# Designing a helical binder for a nuclear transport factor 2 family protein

How does a small protein cover hydrophobic side chains while accommodating the charges and exposed backbone around them? This site on a nuclear transport factor 2 family protein poses that problem, mixing aromatic residues and prolines with arginine-bearing loops.

The target sequence: MTDQTDAFLTAWTTAEQAGDVRTLDQLLTAGFYGVGPMGFILPKTAWLARHQAGDLAYTSFGLDQVQADGHGEVTVVTARHTSAGTYQDRPVPEAARATLVIVSEGGTRKLAVIHLSFIAGTRGAPALLGPALQAGQDAPQ

The starting design, a 74-residue minibinder: ENIWKQLDGLTDKDKIEKIRKAANEAAKELDPEDYKRMKKLIDEQAEIAKNSEDGLEEFLQFITRFLIYLPKNR

Backbone model:
Amino acid sequence: MTDQTDAFLTAWTTAEQAGDVRTLDQLLTAGFYGVGPMGFILPKTAWLARHQAGDLAYTSFGLDQVQADGHGEVTVVTARHTSAGTYQDRPVPEAARATLVIVSEGGTRKLAVIHLSFIAGTRGAPALLGPALQAGQDAPQ
Amino acid sequence: ENIWKQLDGLTDKDKIEKIRKAANEAAKELDPEDYKRMKKLIDEQAEIAKNSEDGLEEFLQFITRFLIYLPKNR
């Protein structure tokens, strides 16, 4: 179980890192969707299109702090997603929280959903509202 | 197309303003209600950034995250 899950996660993260949309098409279910950390839903076509515009270039794309739980034909993974690389020549943010839903279709594992959220206080997460915004607004200075 | 171009020589505050405007243009890909909410968030993050040490880098990281996962319907 753990070895097969590790093999799938390695195949998926390798394909995402390379922007390998042909391999990703095979690793993702037909109904795949991703939810970005802002809460916007990207269907499979939009998820793959991020790799085809020439803007996004990962040098690493990985997971750590991995916990996987099997529920019949479904495996739920929680992890910290880590990455390095560029978007339009700017460094990509390094970390987000990921939940992955992996399903079995005819004995083949595929990713059905990725859901990302910010990790508070990490680069790329929005700054806190309220008191932090109040401090910023004290400078109509 | 590359919203980061033409920032050389600008102050941090001017860089933040240029990126804020470009990000708001990109946000128009969203449905109108999502655009309205996202614009408010982008503008608020820009104000926080203008008033904090290292705020430019934090703002650029936030905008980069937004752009990577912006659903494009074209």
């Amino acid at each position: 179980m753990t070895d097969q899950t590790d093999a799938f996660l390695t195949a998926w993260t390798t394909a995402e890192q390379a922007g390998d949309v042909r391999t990703l098409d095979q690793l993702l279910t037909a109904g795949f969707y991703g939810v970005g950390p802002m809460g916007f839903i990207l269907p499979k076509t939009a998820w793959l299109a991020r790799h085809q515009a020439g803007d996004l270039a990962y040098t690493s794309f990985g997971l750590d702090q991995v916990q996987a739980d099997g529920h019949g034909e479904v495996t739920v993974v929680t992890a910290r997603h880590t990455s390095a690389g560029t978007y339009q020549d700017r460094p990509v943010p390094e970390a987000a929280r990921a939940t992955l839903v992996i399903v079995s279709e005819g004995g083949t594992r595929k990713l059905a959903v990725i859901h990302l959220s910010f990790i508070a206080g990490t680069r790329g997460a929005p700054a806190l509202l309220g008191p932090a915004l109040q401090a910023g607004q004290d400078a109509p200075q | 197309e590359n919203i980061w171009k033409q920032l050389d020589g600008l102050t941090d505050k001017d860089k933040i303003e240029k990126i804020r405007k470009a990000a708001n243009e990109a946000a128009k890909e969203l449905d109108p209600e999502d655009y309205k909410r996202m614009k408010k968030l982008i503008d608020e993050q820009a104000e926080i950034a203008k008033n904090s040490e290292d705020g430019l880098e934090e703002f650029l990281q936030f905008i980069t995250r937004f752009l990577i996962y912006l659903p494009k319907n074209r």

All structures and binding outcomes here are computed predictions, and none has been measured.

The binder meets the target through helices 2 and 3, their flanking loops and its N-terminus. Each design is compared with the parent sequence, meaning the best so far, and only substitutions that improve on it are carried forward. Residues belong to the binder unless marked as the target's.

## Helix 3 and its neighbors

When introduced together, E to N at position 57 and I to K at position 68 greatly impair predicted binding. No reliable pose emerges. In the parent, E57 only grazes target R123, while I68 nestles against target L56, Y87 and V92. Burying a charged lysine there is plausibly costly.

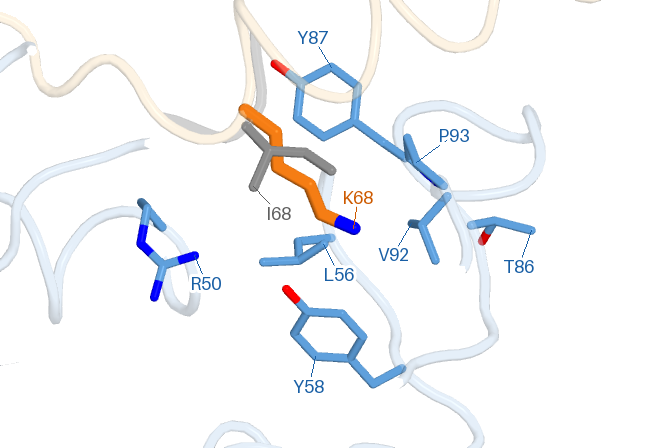
I to K at position 68, overlaid on the parent's pose, with the old side chain gray, the new one orange and target residues, including L56, Y87 and V92, blue. These views use one predicted model apiece and draw its polar contacts as dashes; the text goes by what most predictions agree on, which may be fewer bonds.

With E to K at position 44 and T to Y at position 64, the design is predicted to bind worse. Position 44 loses a faint contact with target L129. T64 rests on target Y87 and P93, whereas tyrosine trades the proline for target R90 and V92, perhaps because its ring cannot fit where threonine sits.

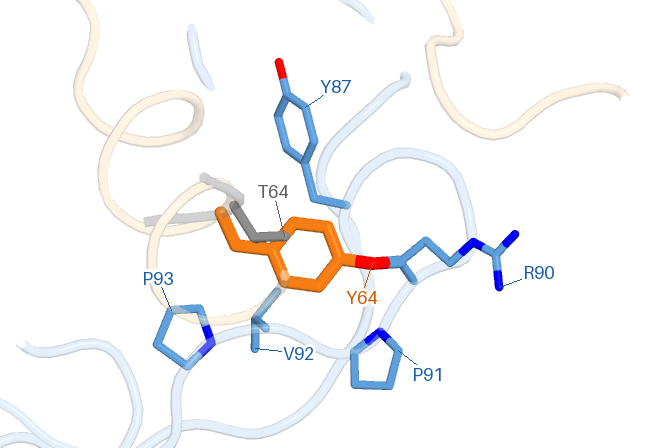
T to Y at position 64, with target Y87, R90, V92 and P93.

For Q to Y at position 45 and L to T at position 67, predicted binding is sharply down, and the binder cannot be placed with confidence. The parent's Q45 hydrogen-bonds to the backbone of target A127, and L67 leans on target Y87. Losing either the amide or the leucine's hydrophobic surface could matter.

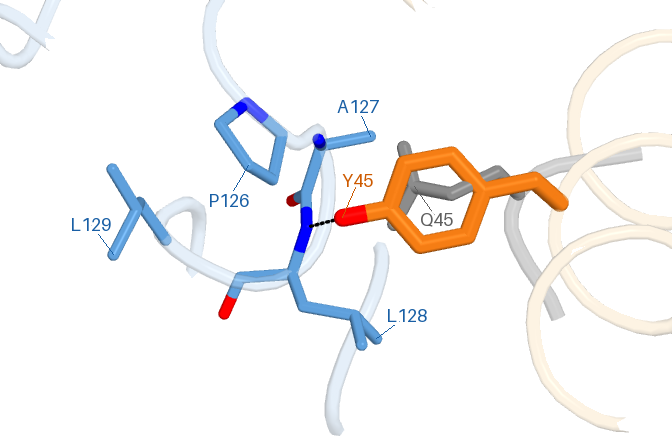
Q to Y at position 45, with target P126, A127 and L129.

For the binder carrying E to K at position 57 and L to T at position 67, modelled association is strongly disfavored relative to the parent. K57 brings a positive charge near target R123, suggesting repulsion. T67 still touches target Y87, but distant E1 and I3 lose their backbone hydrogen bonds to target Q88.

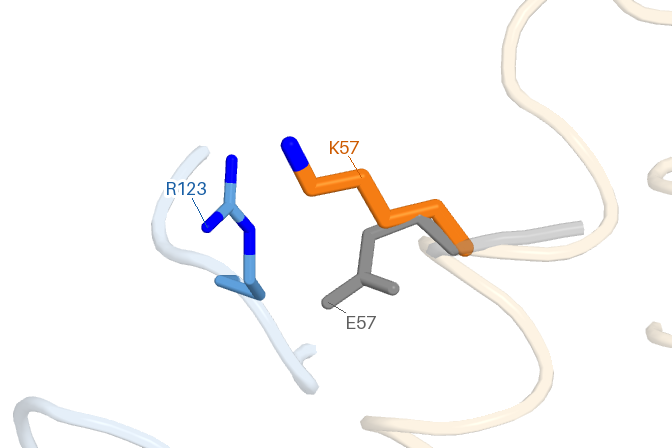
E to K at position 57, with target R123.

Given D to K at position 34 and E to R at position 57, the binder is expected to bind far less readily. The parent's D34 lies against target F40. Two acids become bases facing an arginine-rich site, so repulsion is plausible, though there is no dependable pose to check.

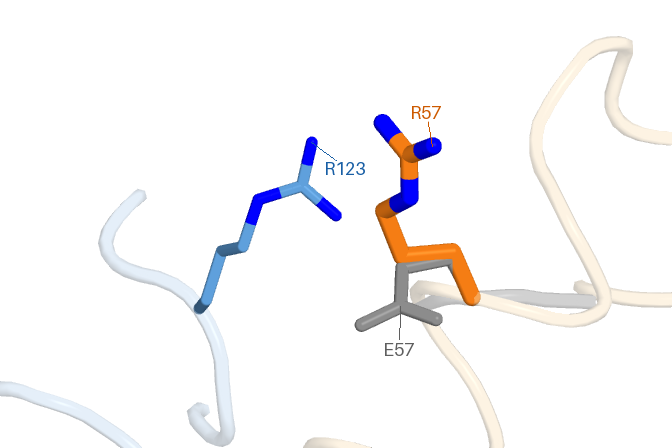
E to R at position 57, overlaid on the parent's pose, with target R123.

Introducing F to L at position 66 and L to F at position 67 impairs predicted binding. The smaller L66 keeps target M38 but loses target F40, while F67 meets target Y87 as leucine does. The missing aromatic contact may hurt, but so may the added bulk next door.

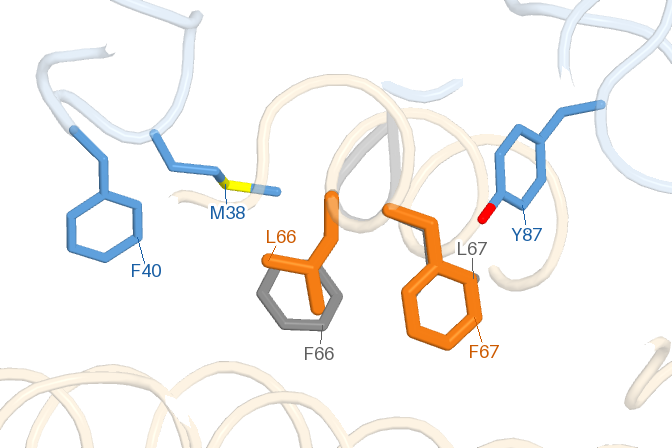
F to L at position 66 and L to F at position 67, with target M38, F40 and Y87.

## The N-terminal loop and the ends of helix 3

Take W to F at position 4, L to M at position 60 and Y to L at position 69: this design is predicted to bind better. F4 gives up tryptophan's hydrogen bond to target Q88 but stays against target Q88 and R90, while N2 gains a hydrogen bond to the backbone of target Q88. M60 turns a glancing contact with target R90 into packing, plausibly along the arginine's hydrocarbon stem. L69 keeps target G36, P37, W47 and R50, exchanging target L116 for L42. The credit cannot be divided, and all three enter the parent sequence.

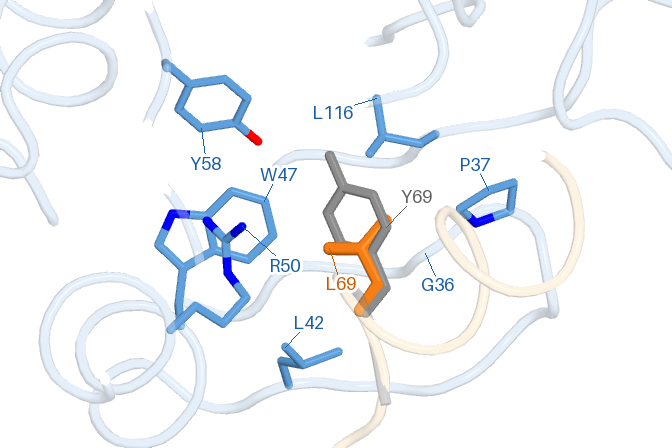
Y to L at position 69, with target P37, L42, W47, R50 and L116.

For F to M at position 4 and E to Q at position 57, computed binding is steeply down. M4 has no stable contact, and N2 and I3 also release target Q88, suggesting that a ring at position 4 anchors this loop. Neutral Q57 also forfeits the salt bridge that E57 makes with target R90 in this parent.

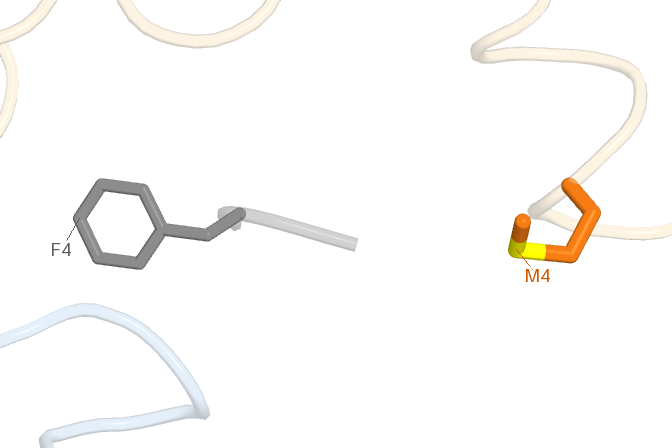
F to M at position 4, with the parent overlaid on the new pose and no target residue near enough to draw.

With M to F at position 60 and P to V at position 71, predicted association is heavily disfavored. F60 still lies on target R90, but valine keeps almost none of proline's contact with target F40 and L42. F66 also leaves target F40, so the rigid proline may help hold this region in place.

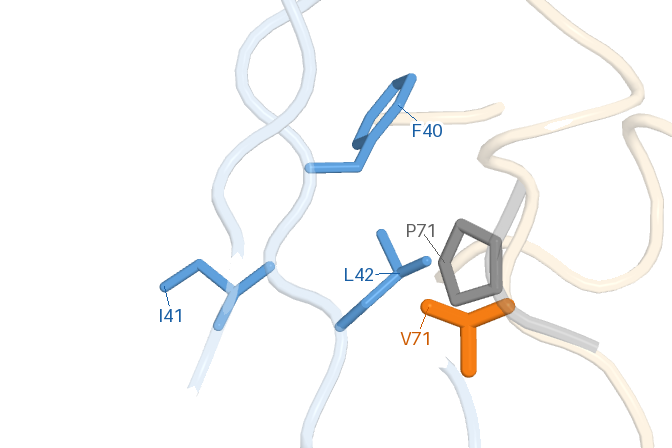
P to V at position 71, with target F40, I41 and L42.

After E to N at position 58 and R to E at position 65, the binder is predicted to bind less readily. N58 loses the salt bridge to target R123. E65 still packs against target P37, P93 and F118, but lacks arginine's hydrogen bond to the backbone of target A95. A carboxylate probably suits these nonpolar neighbors poorly.

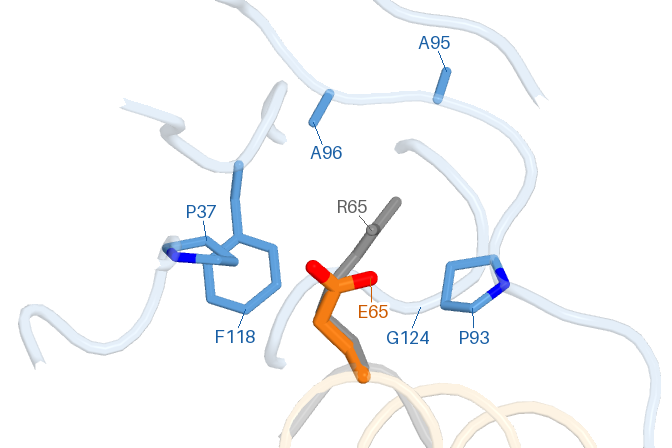
R to E at position 65, with target P37, P93, A95 and F118.

## The two helices and the C-terminal tail

Together, E to Q at position 1, M to R at position 38 and I to L at position 48 severely impair modelled binding. Q1 keeps its backbone hydrogen bond to target Q88, and L48 holds target A127 while shifting from target L129 to P131. R38 inherits methionine's place against target M38 and F40, making charge on a hydrophobic patch a likely culprit, though contacts elsewhere shift too.

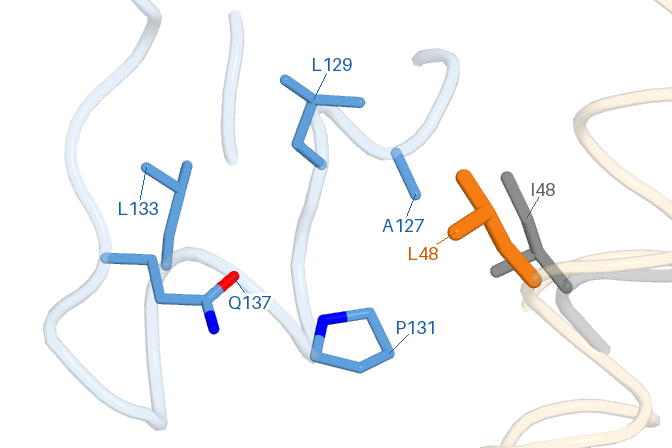
I to L at position 48, with target A127, L129 and P131.

With T to I at position 64 and K to R at position 72, the design is expected to bind better. Isoleucine keeps threonine's branched shape without its hydroxyl, retaining target Y87 and P93 and adding target R90. R72 hydrogen-bonds to target Y87, which lysine only brushes. Either gain could be responsible, and both substitutions join the parent sequence.

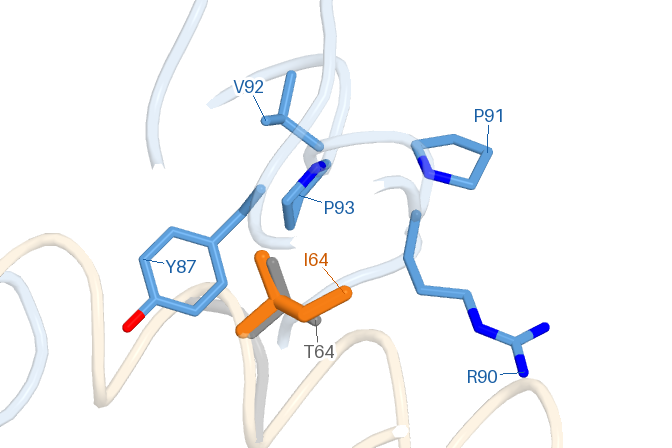
T to I at position 64, with target Y87, R90 and P93.

For N to S at position 2, I to Q at position 48 and R to I at position 72, predicted binding is down. S2 gains a hydrogen bond to target Q88, but polar Q48 loses target L129 and I72 cannot hydrogen-bond to target Y87. The losses apparently outweigh the gain.

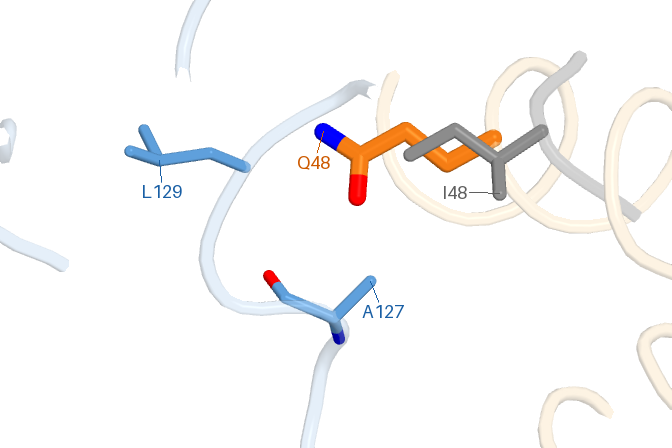
I to Q at position 48, with target A127 and L129.

For the binder carrying I to W at position 68 and R to L at position 74, computed association is strongly disfavored. Position 74 makes no lasting contact either way. W68 keeps target L56 but abandons target Y87 and V92 for R50 and Y58. Nearby F66, L69 and P71 each lose a partner, as though the large ring unseats them.

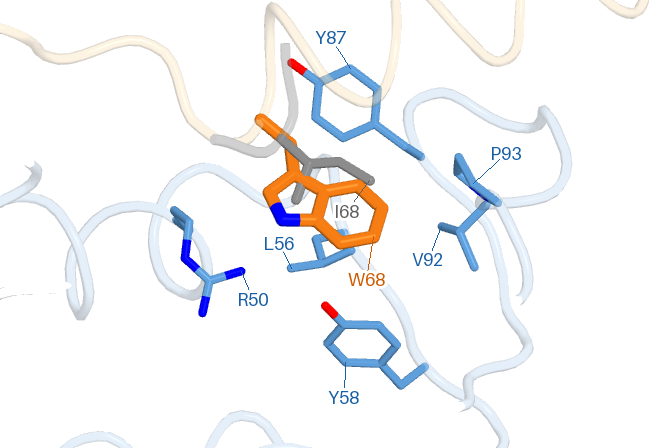
I to W at position 68, with target R50, L56, Y58, Y87 and V92.

## The hydrophobic center and its rim

Given L to V at position 30, F to L at position 62 and P to W at position 71, the binder is predicted to bind far less readily. In the parent, L30 and P71 both touch target F40, and F62 spans target M38 and P126. Reshaping all three may spoil the fit, but without a trustworthy pose the cause stays open.

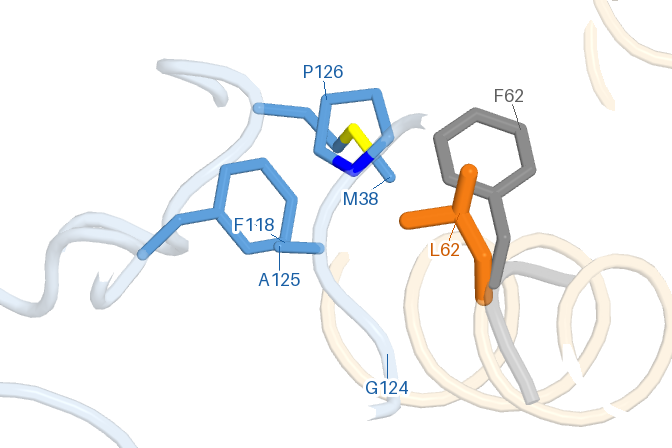
F to L at position 62, overlaid on the parent's pose, with target M38, F118 and P126.

Introducing E to I at position 57 and F to L at position 66 leaves predicted binding about the same. I57 packs against target R123 in place of a salt bridge, and L66 again loses target F40. Neither interaction seems indispensable, although new contacts, including F4's backbone hydrogen bond to target R90, may compensate. The parent sequence stays.

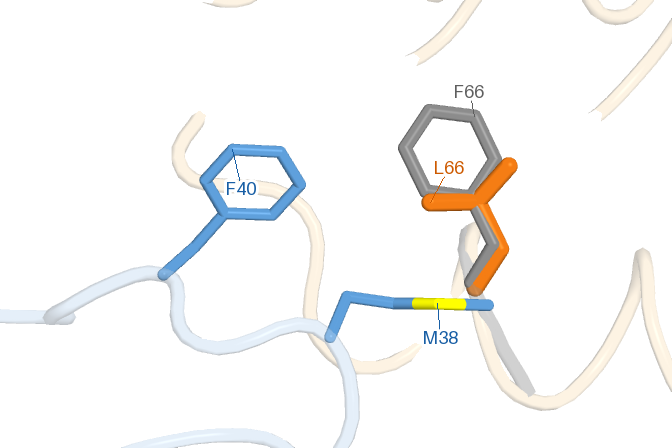
F to L at position 66, with target M38 and F40.

For Q to W at position 45 and I to V at position 64, modelled binding is far down. W45 remains against target P126 and A127 but loses glutamine's hydrogen bond, and the shorter V64 no longer reaches target R90. Both designs with an aromatic at position 45 fare badly, hinting that the amide matters, though neither isolates it.

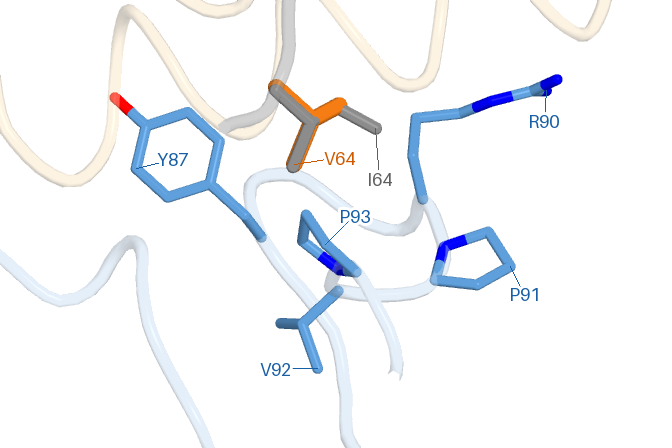
I to V at position 64, with target Y87, R90 and P93.

Take R to M at position 65 and L to Y at position 69: this design is predicted to bind better. M65 gives up the hydrogen bond to target A95 but keeps target P37, P93 and F118 and adds target G124, plausibly supplying arginine's reach without burying a charge. The restored Y69 adds target R50 to leucine's contacts, so the earlier gain need not have come from leucine. Both substitutions are kept, their separate effects unknown.

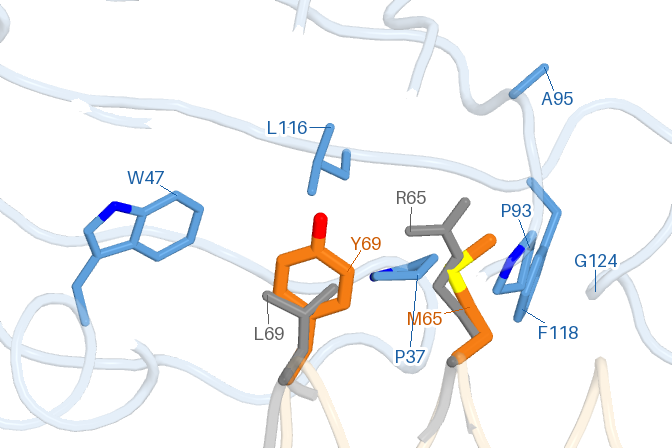
R to M at position 65 and L to Y at position 69, with target P37, W47, P93, L116 and F118.

## What this target wants from a binder

The best design overall has this sequence: ENIFKQLDGLTDKDKIEKIRKAANEAAKELDPEDYKRMKKLIDEQAEIAKNSEDGLEEFMQFIIMFLIYLPRNR

It differs from the start by F4, M60, I64, M65 and R72, and is predicted to bind far better, with a confidently modelled interface.

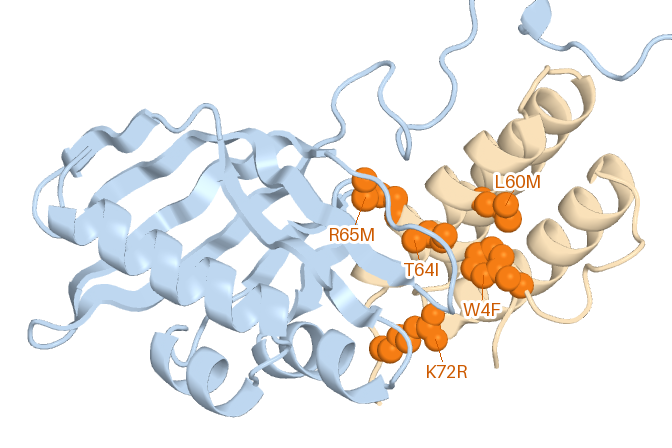
The final complex, with the target pale blue, the binder pale orange and side chains that differ from the start as orange spheres.

Every design changes several residues, so preferences at single positions are inferences. The predictions favor a largely hydrophobic face on helix 3: isoleucines at positions 64 and 68 around target Y87, a flexible, uncharged chain at position 65 against target P37, P93 and F118, and tyrosine or leucine at position 69 by target W47. They favor keeping L30, M38, F62 and P71 over the patch formed by target M38 and F40, where position 66 can tolerate leucine in at least one setting.

At the rim, the predictions favor an aromatic at position 4 and methionine at position 60 beside target R90, isoleucine at position 48, an acid at position 58, and hydrogen-bonding side chains at positions 45 and 72. They argue against positive charge at positions 38, 57 and 68, a carboxylate at position 65, and bulky rings at positions 45, 64 and 68.